A protein surface rich in aspartate and glutamate poses a problem of balance: a binder must accommodate those carboxylates, the basic residues among them and the small nonpolar patches in between. The site considered here was such a surface, on a 3-oxoacyl-ACP reductase from Halobacteria, and the binder was a 125-residue nanobody. Every structure and every effect on binding described below came from computation, not from experiment.

Target sequence: MAESRNHVTVDGKRAVVIGGTSGIGRAIAVGFAADGADVVASSRTESAVAETAEELQSAGAETVVQPCDVTDRESLVALRDQVVEELGGVDVLVTSQSAIARDPIASVSENDWATVLDVQLSGVHRACQVFAPAMDDGSVVTVSSMGATLAMPETGAYSAAKGGTDAYTRVAAKELGPEVRVNAIRPGFILTPQTAEAYGEGTDRRREVERKTEPGRMGQPEELVGAAIYLASDAASYTTGEVLTVDGGFSNTAFEA

Starting nanobody sequence: EVQLVESGGGVVQPGRSLRLSCAASGFHFEFRMMHWVRQAPGKGLEWIGNIGFRGRTDYNPSLKSLVTISRDDSTNTLYLQMNSLRAEDTAIYYCARARTRRRGRRPIIGYFRSWGKGTLVTVSS

The predicted pose of the binder on its target:
């Protein structure tokens, strides 16, 4: 009775959220814990991992403090092993890690280009490859971007990585199914530490978001949690290889009213 | 195509030892918690113990001194070592895989995902 496939919940699941100590990833990690999951939120910064773990524990989740760097396969192996050992397995993997490099195409360095791709594209692949063997009836949620489909100046590497992540999501869904479903959330313009400067109050970008979204505002990280829970839940058993856009209508708006 | 195949059963004298094997295929054995369960004639199922990732074990307290569970992840093989066998240890012995969503290490017997066909152990003089 309580095991219905129609429940939109992560209650009783064990989730790993990479990039889970800030922004969208933290909101998802906290939201999963509040919905009854055990959650490990990880990132490169041990103090951020420890602080987030305290928050997850306050919400009732079992967790571990284990940093990881998606550019280092051995750190992902260590994270997986620690989670399997302490929580008994992994049901949900969220890849929400990000790398920031805002440079014109004409001047972006080779190193910055490579770093963005390694974190945001290759890191997703490494995490899927490392974690999938430990998942049974599992769900992977990747994080896409408006930059995967829309032209945003100074984001060439970022946009390439996010477009590649959407394509990878479809292939991973096919190859890792039926045991593991793989889907993406495509956020619109969400107010986070990463977006605070470029989209702050009074900026031209902020005004454009206000004009082209039906709510007339930036999204909050917490507004992505429902989509993450759905994609992670047994209610999504027929959803794989999909990109779910949560953008306040931005990408569907040709003209403001 | 998950398969679990038990072997090593047979007739054995009281006081002797016996090692049972379970060959596993069709899933990522290394990461899965595996269980041994037995059913004596005319009795219900009795959980013996489990072994999880990196060899962490838990045992039914009433059997803990008599059994050892081990695994070989390179050959996808689960083992049950039984010592000082008694007539009441006569049973069909099964290896099983439980649902991965279960918290804790002791499963509710009715929720095993996959079962072998079992191997009969008869302890008799």
């Amino acid at each position: 009775m309580a095991e219905s496939r129609n429940h939109v919940t992560v209650d009783g699941k064990r989730a790993v959220v990479i990039g889970g100590t800030s922004g969208i990833g933290r909101a998802i990690a906290v939201g999963f814990a509040a919905d009854g999951a055990d959650v490990v939120a990880s990132s490169r910064t041990e103090s951020a991992v420890a602080e987030t773990a305290e928050e997850l524990q306050s919400a009732g989740a079992e967790t571990v403090v284990q940093p990881c760097d998606v550019t280092d396969r051995e750190s992902l192996v260590a994270l997986r092993d620690q989670v399997v050992e302490e929580l008994g397995g992994v049901d949900v993997l969220v890849t929400s890690q990000s790398a920031i490099a805002r440079d014109p195409i004409a001047s972006v360095s080779e190193n910055d280009w490579a770093t963005v791709l390694d974190v945001q594209l290759s890191g997703v692949h490494r995490a899927c490859q490392v974690f999938a063997p430990a998942m049974d009836d599992g769900s992977v949620v990747t994080v896409s971007s408006m930059g995967a489909t829309l032209a945003m100046p100074e984001t060439g590497a970022y946009s390439a990585a996010k477009g590649g992540t959407d394509a990878y999501t479809r292939v991973a869904a096919k190859e890792l199914g039926p045991e593991v479903r793989v889907n993406a959330i495509r956020p619109g313009f969400i107010l986070t530490p990463q977006t605070a400067e470029a989209y702050g109050e009074g900026t031209d970008r902020r005004r454009e978001v206000e004009r082209k979204t039906e709510p007339g505002r930036m999204g909050q990280p917490e507004e992505l949690v429902g989509a993450a829970i759905y994609l992670a839940s047994d209610a999504a058993s027929y959803t794989t290889g999909e990109v779910l856009t949560v953008d306040g209508g931005f990408s569907n708006t040709a003209f403001e009213a | 195509e998950v398969q679990l195949v038990e072997s090593g059963g047979g007739v054995v004298q009281p006081g002797r030892s016996l090692r049972l094997s379970c060959a596993a295929s069709g899933f990522h054995f290394e990461f899965r918690m595996m269980h041994w369960v037995r059913q004596a004639p005319g009795k219900g199922l009795e959980w013996i113990g489990n072994i999880g990732f990196r060899g962490r074990t838990d045992y039914n307290p009433s059997l803990k001194s008599l059994v050892t569970i081990s695994r070989d992840d390179s050959t996808n093989t689960l083992y049950l070592q039984m010592n000082s066998l008694r007539a009441e240890d006569t049973a069909i012995y099964y290896c099983a895989r439980a649902r991965t969503r279960r918290r804790g290490r002791r499963p509710i017997i009715g929720y095993f995902r996959s079962w072998g066909k079992g191997t009969l152990v008869t302890v008799s003089s």

Residues were numbered sequentially along each chain, not by an antibody convention. In the starting model, the binder's CDR1 laid His28 and Phe31 against target Pro133 and paired Arg32 with target Asp136. In CDR2, Phe53 and Arg54 met the target helix bearing Asp81, Val84 and Glu85, while CDR3 arginines reached target Glu62, Asp136 and Asp137. Each trial introduced a mutation into the parent, meaning the best nanobody up to that point.

Carrying Arg102→Tyr in CDR3, the modelled complex appeared about as stable as that of the parent. The arginine had no consistent partner, and the tyrosine only grazed target Gly12, Arg14 and Asp38. Binder Arg103 traded its salt bridge with target Glu62 for a hydrogen bond to the backbone of target Gly36. The mutation was not kept.

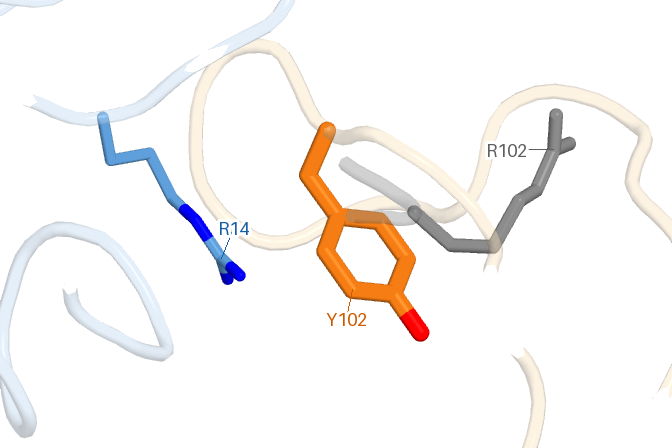
Arg102→Tyr near target Arg14, with the old side chain gray, the new one orange and target residues blue. Throughout, dashed lines are the polar contacts of just the one model drawn; a bond that most other predictions lack is treated as absent in the text.

Applied to the parent, Arg113→Lys in CDR3 was predicted to be essentially neutral for binding. Lysine preserved the salt bridges with target Asp136 and Asp137, suggesting that either cationic group suited this acidic loop. Binder Arg103 again parted from target Glu62, and the parent was retained.

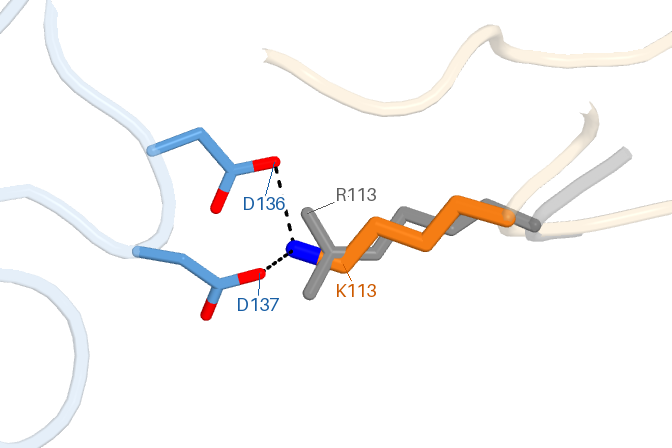
Arg113→Lys with target Asp136 and Asp137.

The computed interaction between the target and the Thr100→His variant was largely unaffected. This CDR3 threonine had made a backbone hydrogen bond to target Arg14, whereas histidine merely brushed target Gly12. The pose shifted and binder Arg103 lost its bridge to target Glu62, so neither polar contact seemed indispensable. Threonine stayed.

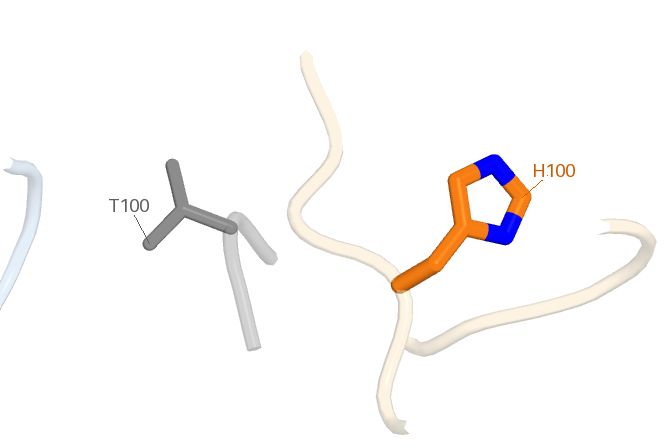
Thr100→His, with the old binder laid onto the new pose and no target residue close enough to be drawn.

According to the prediction, the Arg102→Gly variant bound the target much as the parent did. Where arginine had been unengaged, glycine formed a main-chain hydrogen bond with the backbone of target Gly12, and binder Arg103 settled against target Asp38. These additions brought no clear advantage, and the mutation was set aside.

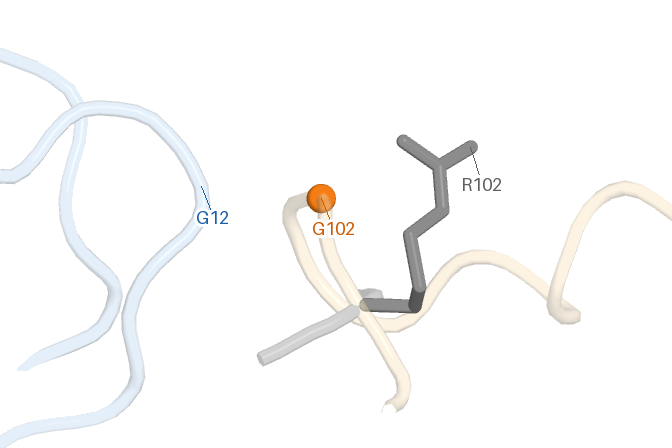
Arg102→Gly near target Gly12, with the old binder laid onto the new pose.

With Gly110→Glu in CDR3, the modelled complex appeared more stable than that of the parent. Neither residue made lasting contact with the target, but the pose changed. Binder Arg99 gained a salt bridge to target Asp137, and binder Arg102 paired with target Asp38 and hydrogen-bonded, backbone to backbone, with target Gly12. Binder Arg103 released target Glu62. The benefit was probably indirect: replacing a flexible glycine with an acid may have reorganized this arginine-rich loop. The variant became the parent.

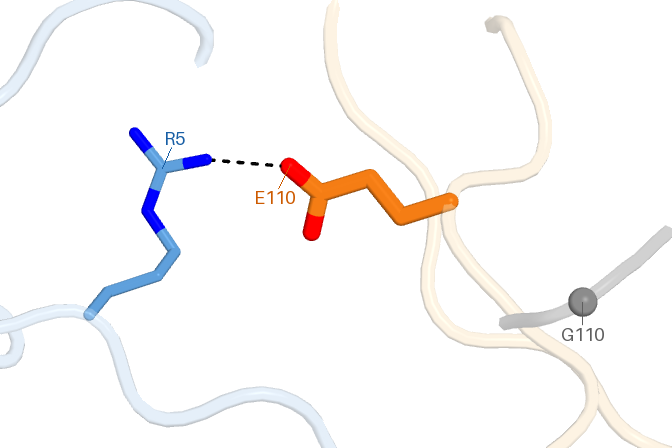
Gly110→Glu with target Arg5, the old binder laid onto the new pose.

Introduced into this parent, Arg102→Ser was roughly neutral for predicted binding. Serine kept the backbone hydrogen bond with target Gly12 and rested against target Arg14, but gave up the salt bridge to target Asp38. Binder Arg105 also lost its pairing with target Glu62. Such ion pairs may have been worth little after the cost of shedding water. The parent was unchanged.

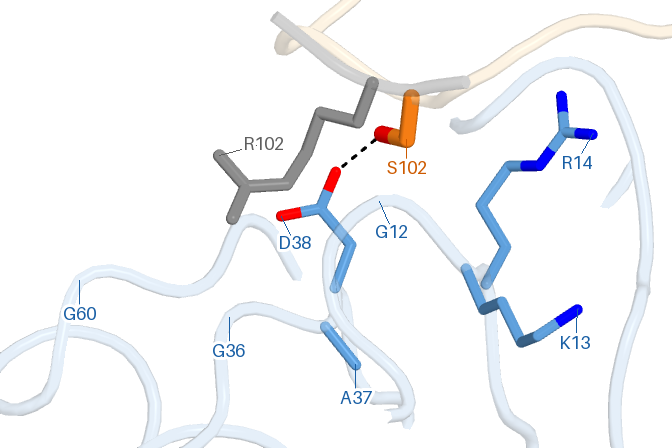
Arg102→Ser among target residues including Gly12, Arg14 and Asp38.

The predicted interaction between the target and the Phe31→Asn variant suffered severely. In the parent, this CDR1 ring lay against target Arg80, Pro133 and Ala134. The variant could not be placed reliably, so its contacts were unknown, but a small polar amide was presumably a poor substitute over proline, alanine and the aliphatic part of an arginine. Phenylalanine was retained.

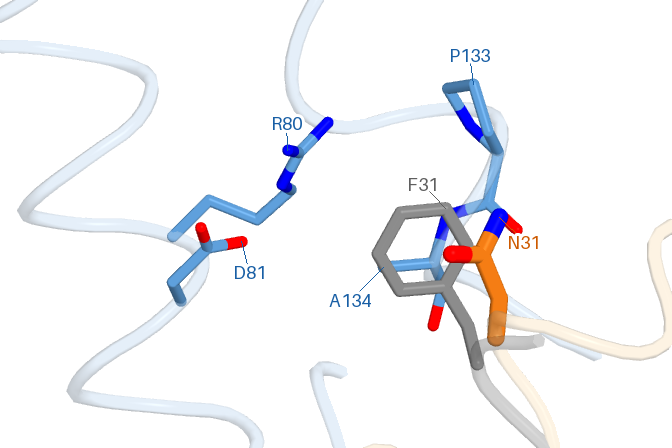
Phe31→Asn laid onto the earlier pose, with target Arg80, Asp81, Pro133 and Ala134.

The Arg99→Asn variant was predicted to bind the target less well than the parent. This CDR3 arginine had bridged to target Asp137 and Asp234, despite the nearby positive charge of target Lys13. The shorter, neutral asparagine scarcely reached target Asp136 and Asp137. Binder Arg102, Arg105 and Arg113 also lost polar links to target Gly12, Glu62 and Asp136, respectively, so the cost may have been spread along the loop. The mutation was rejected.

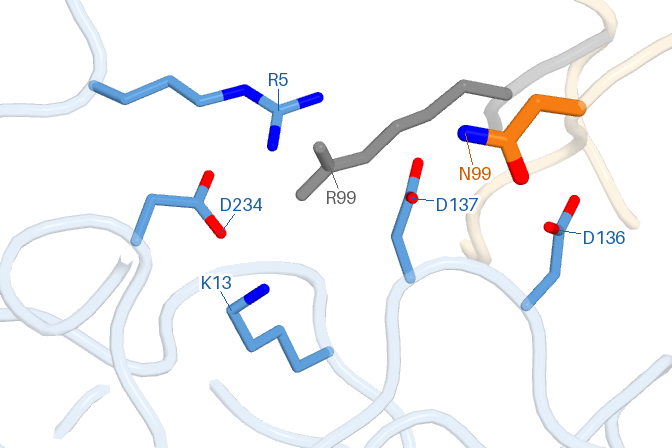
Arg99→Asn with target Arg5, Lys13, Asp136, Asp137 and Asp234.

Carrying Arg97→Lys, at the base of CDR3, the complex was computed to be about as stable as that of the parent. Lysine turned a marginal contact with target Asp136 into a salt bridge, while binder Arg99 lost its bridge to target Asp137. The changes may have offset each other, and arginine stayed.

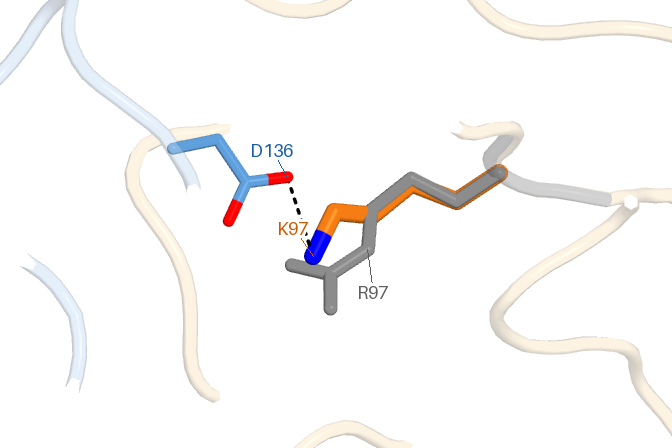
Arg97→Lys beside target Asp136.

Applied to the parent, Arg32→Leu strongly disfavored predicted binding. The CDR1 arginine had hydrogen-bonded to the backbone of target Pro133 and Met135 while lying against target Asp136 and pairing with its carboxylate. No dependable pose emerged for the variant. Leucine's side chain offers neither charge nor hydrogen-bond donors, which likely explained the loss, and the mutation was discarded.

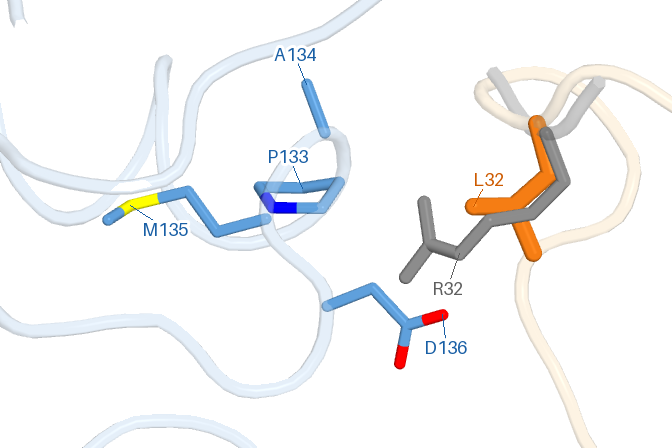
Arg32→Leu laid onto the earlier pose, with target Pro133, Ala134, Met135 and Asp136.

The modelled interaction between the target and the Pro107→Leu variant benefited. The CDR3 proline had no persistent contact, whereas leucine lightly touched target Arg14, Leu87 and Gly88. Binder Thr100 regained its backbone hydrogen bond to target Arg14, although binder Arg99 lost its bridge to target Asp137. Such light contact was an incomplete explanation, and relieving proline's backbone constraint may have contributed. Leu107 was carried forward alongside Glu110.

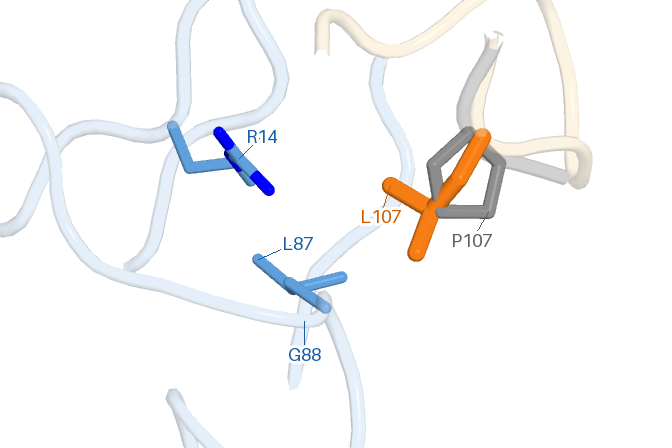
Pro107→Leu with target Arg14, Leu87 and Gly88.

According to the prediction, the Phe53→Arg variant bound far worse than the parent. The CDR2 ring had covered target Asp81, Val84 and Glu85. Arginine still contacted Val84 and formed a salt bridge with Asp81, but brought its charge close to target Arg80. Binder Arg54 meanwhile lost its hold on Asp81 and leaned on Glu85, and binder Arg56 lost a hydrogen bond to the Glu85 backbone. The added cation apparently competed with its neighbor, and it was not kept.

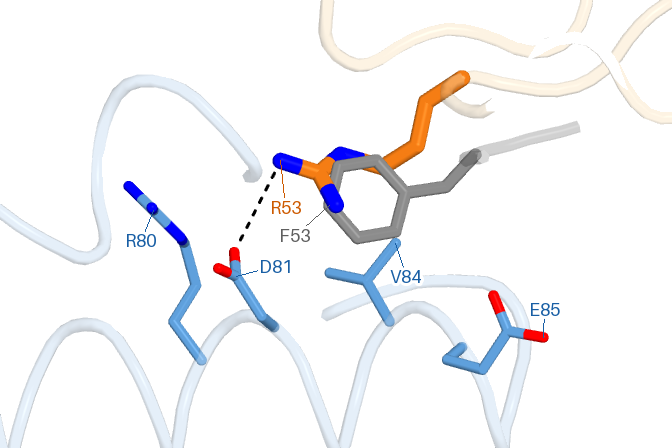
Phe53→Arg with target Arg80, Asp81, Val84 and Glu85.

Carrying Phe53→Ser, the modelled complex appeared far less stable than that of the parent. Serine left only a glancing contact with target Val84, and binder Arg56 again lost its bond to target Glu85. New packing by binder Arg54 and Arg113 did not compensate. Because a small neutral residue also fared badly, the loss of the ring's broad nonpolar face seemed a better common explanation than charge repulsion. Phenylalanine remained.

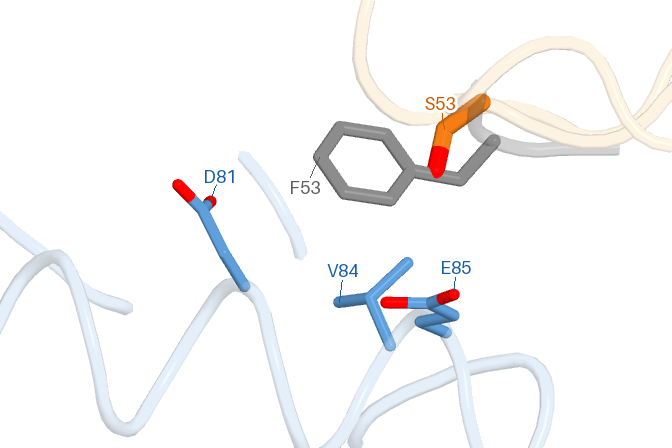
Phe53→Ser with target Asp81, Val84 and Glu85.

Applied to the parent bearing Gly110→Glu + Pro107→Leu, Arg102→Tyr favored predicted binding. Arginine had by then engaged target Gly12, Arg14, Asp38 and Leu87. In a shifted pose, tyrosine instead lay along target Glu85, Glu86, Leu87 and Gly88, its backbone hydrogen-bonded to that of Leu87. Binder Met33 gained contact with target Gly88, while binder Arg56 lost its bond to target Glu85. Binder Arg99 left target Lys13 and Asp234 and bonded to the backbone of target Gly12, near target Arg14. The same mutation had been neutral in the starting design, suggesting that the altered loop now let the ring reach a different surface. This variant became the parent.

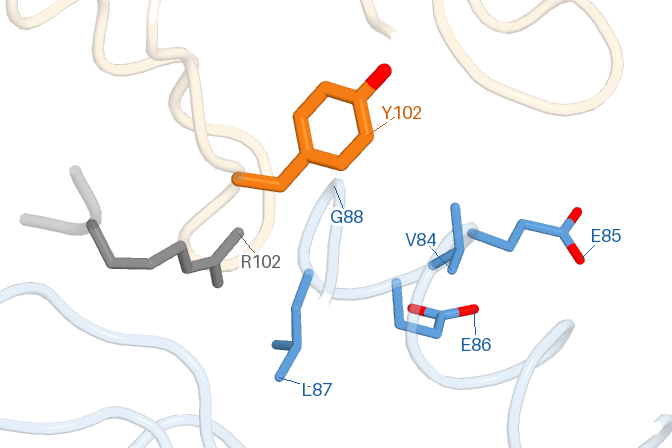
Arg102→Tyr with target Val84 through Gly88, the old binder laid onto the new pose.

The computed interaction between the target and the Arg99→His variant suffered greatly. Arginine had combined its hydrogen bond to target Gly12 with a salt bridge to target Asp91. Histidine, shorter and mostly uncharged, only skimmed target Asp137. Binder Met33, Thr100 and Arg101 lost contacts with target Gly88, Arg14 and Gly12, respectively, which gains by binder Tyr102 and Arg105 did not offset. Arg99 thus appeared to help seat its neighbors, and it was retained.

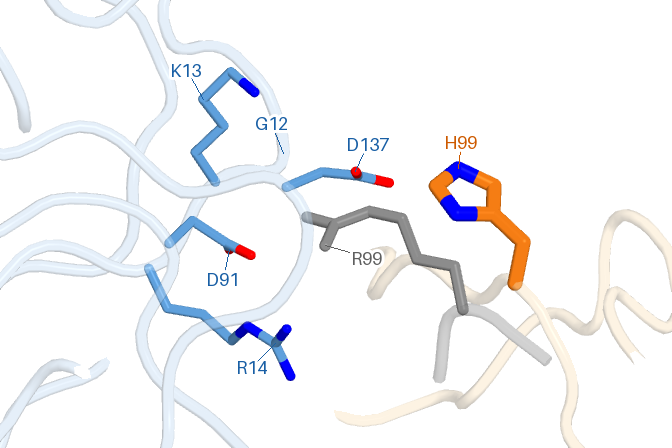
Arg99→His with target Gly12, Lys13, Arg14, Asp91 and Asp137.

The best design overall carried Arg102→Tyr + Pro107→Leu + Gly110→Glu. Its interface was modelled with confidence, and it was predicted to bind far better than the starting nanobody.

Final nanobody sequence: EVQLVESGGGVVQPGRSLRLSCAASGFHFEFRMMHWVRQAPGKGLEWIGNIGFRGRTDYNPSLKSLVTISRDDSTNTLYLQMNSLRAEDTAIYYCARARTRYRGRRLIIEYFRSWGKGTLVTVSS

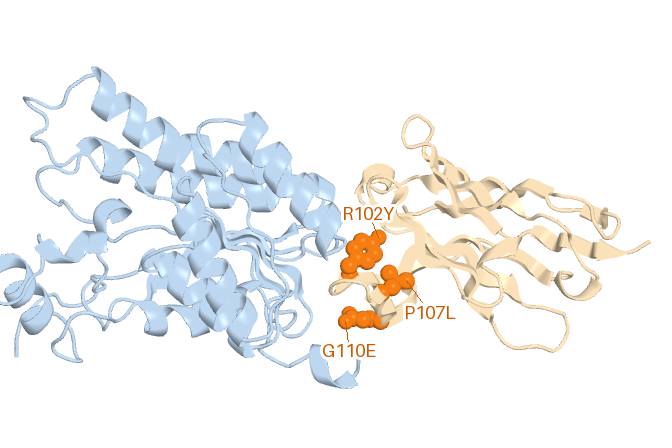
The whole final complex, with the target pale blue, the binder pale orange and side chains that differ from the start as orange spheres.

Against this target, the predictions favored aromatic packing combined with well-placed arginines. Binder Phe31 covered the patch around target Pro133 and Ala134, and binder Phe53 covered the helix around target Val84. Binder Arg32 and Arg99 each used a long cationic side chain to reach both target backbone and a carboxylate, Asp136 and Asp91 respectively. Within CDR3, Glu110 and Leu107 were preferred despite little or no direct contact, and Tyr102 helped once both were present. Lysine was tolerated at binder positions 97 and 113, and pairing with target Glu62 appeared dispensable. The predictions argued against replacing either interface phenylalanine with a polar or charged residue, even one offering a new salt bridge, and against shorter, uncharged side chains at binder positions 32 and 99.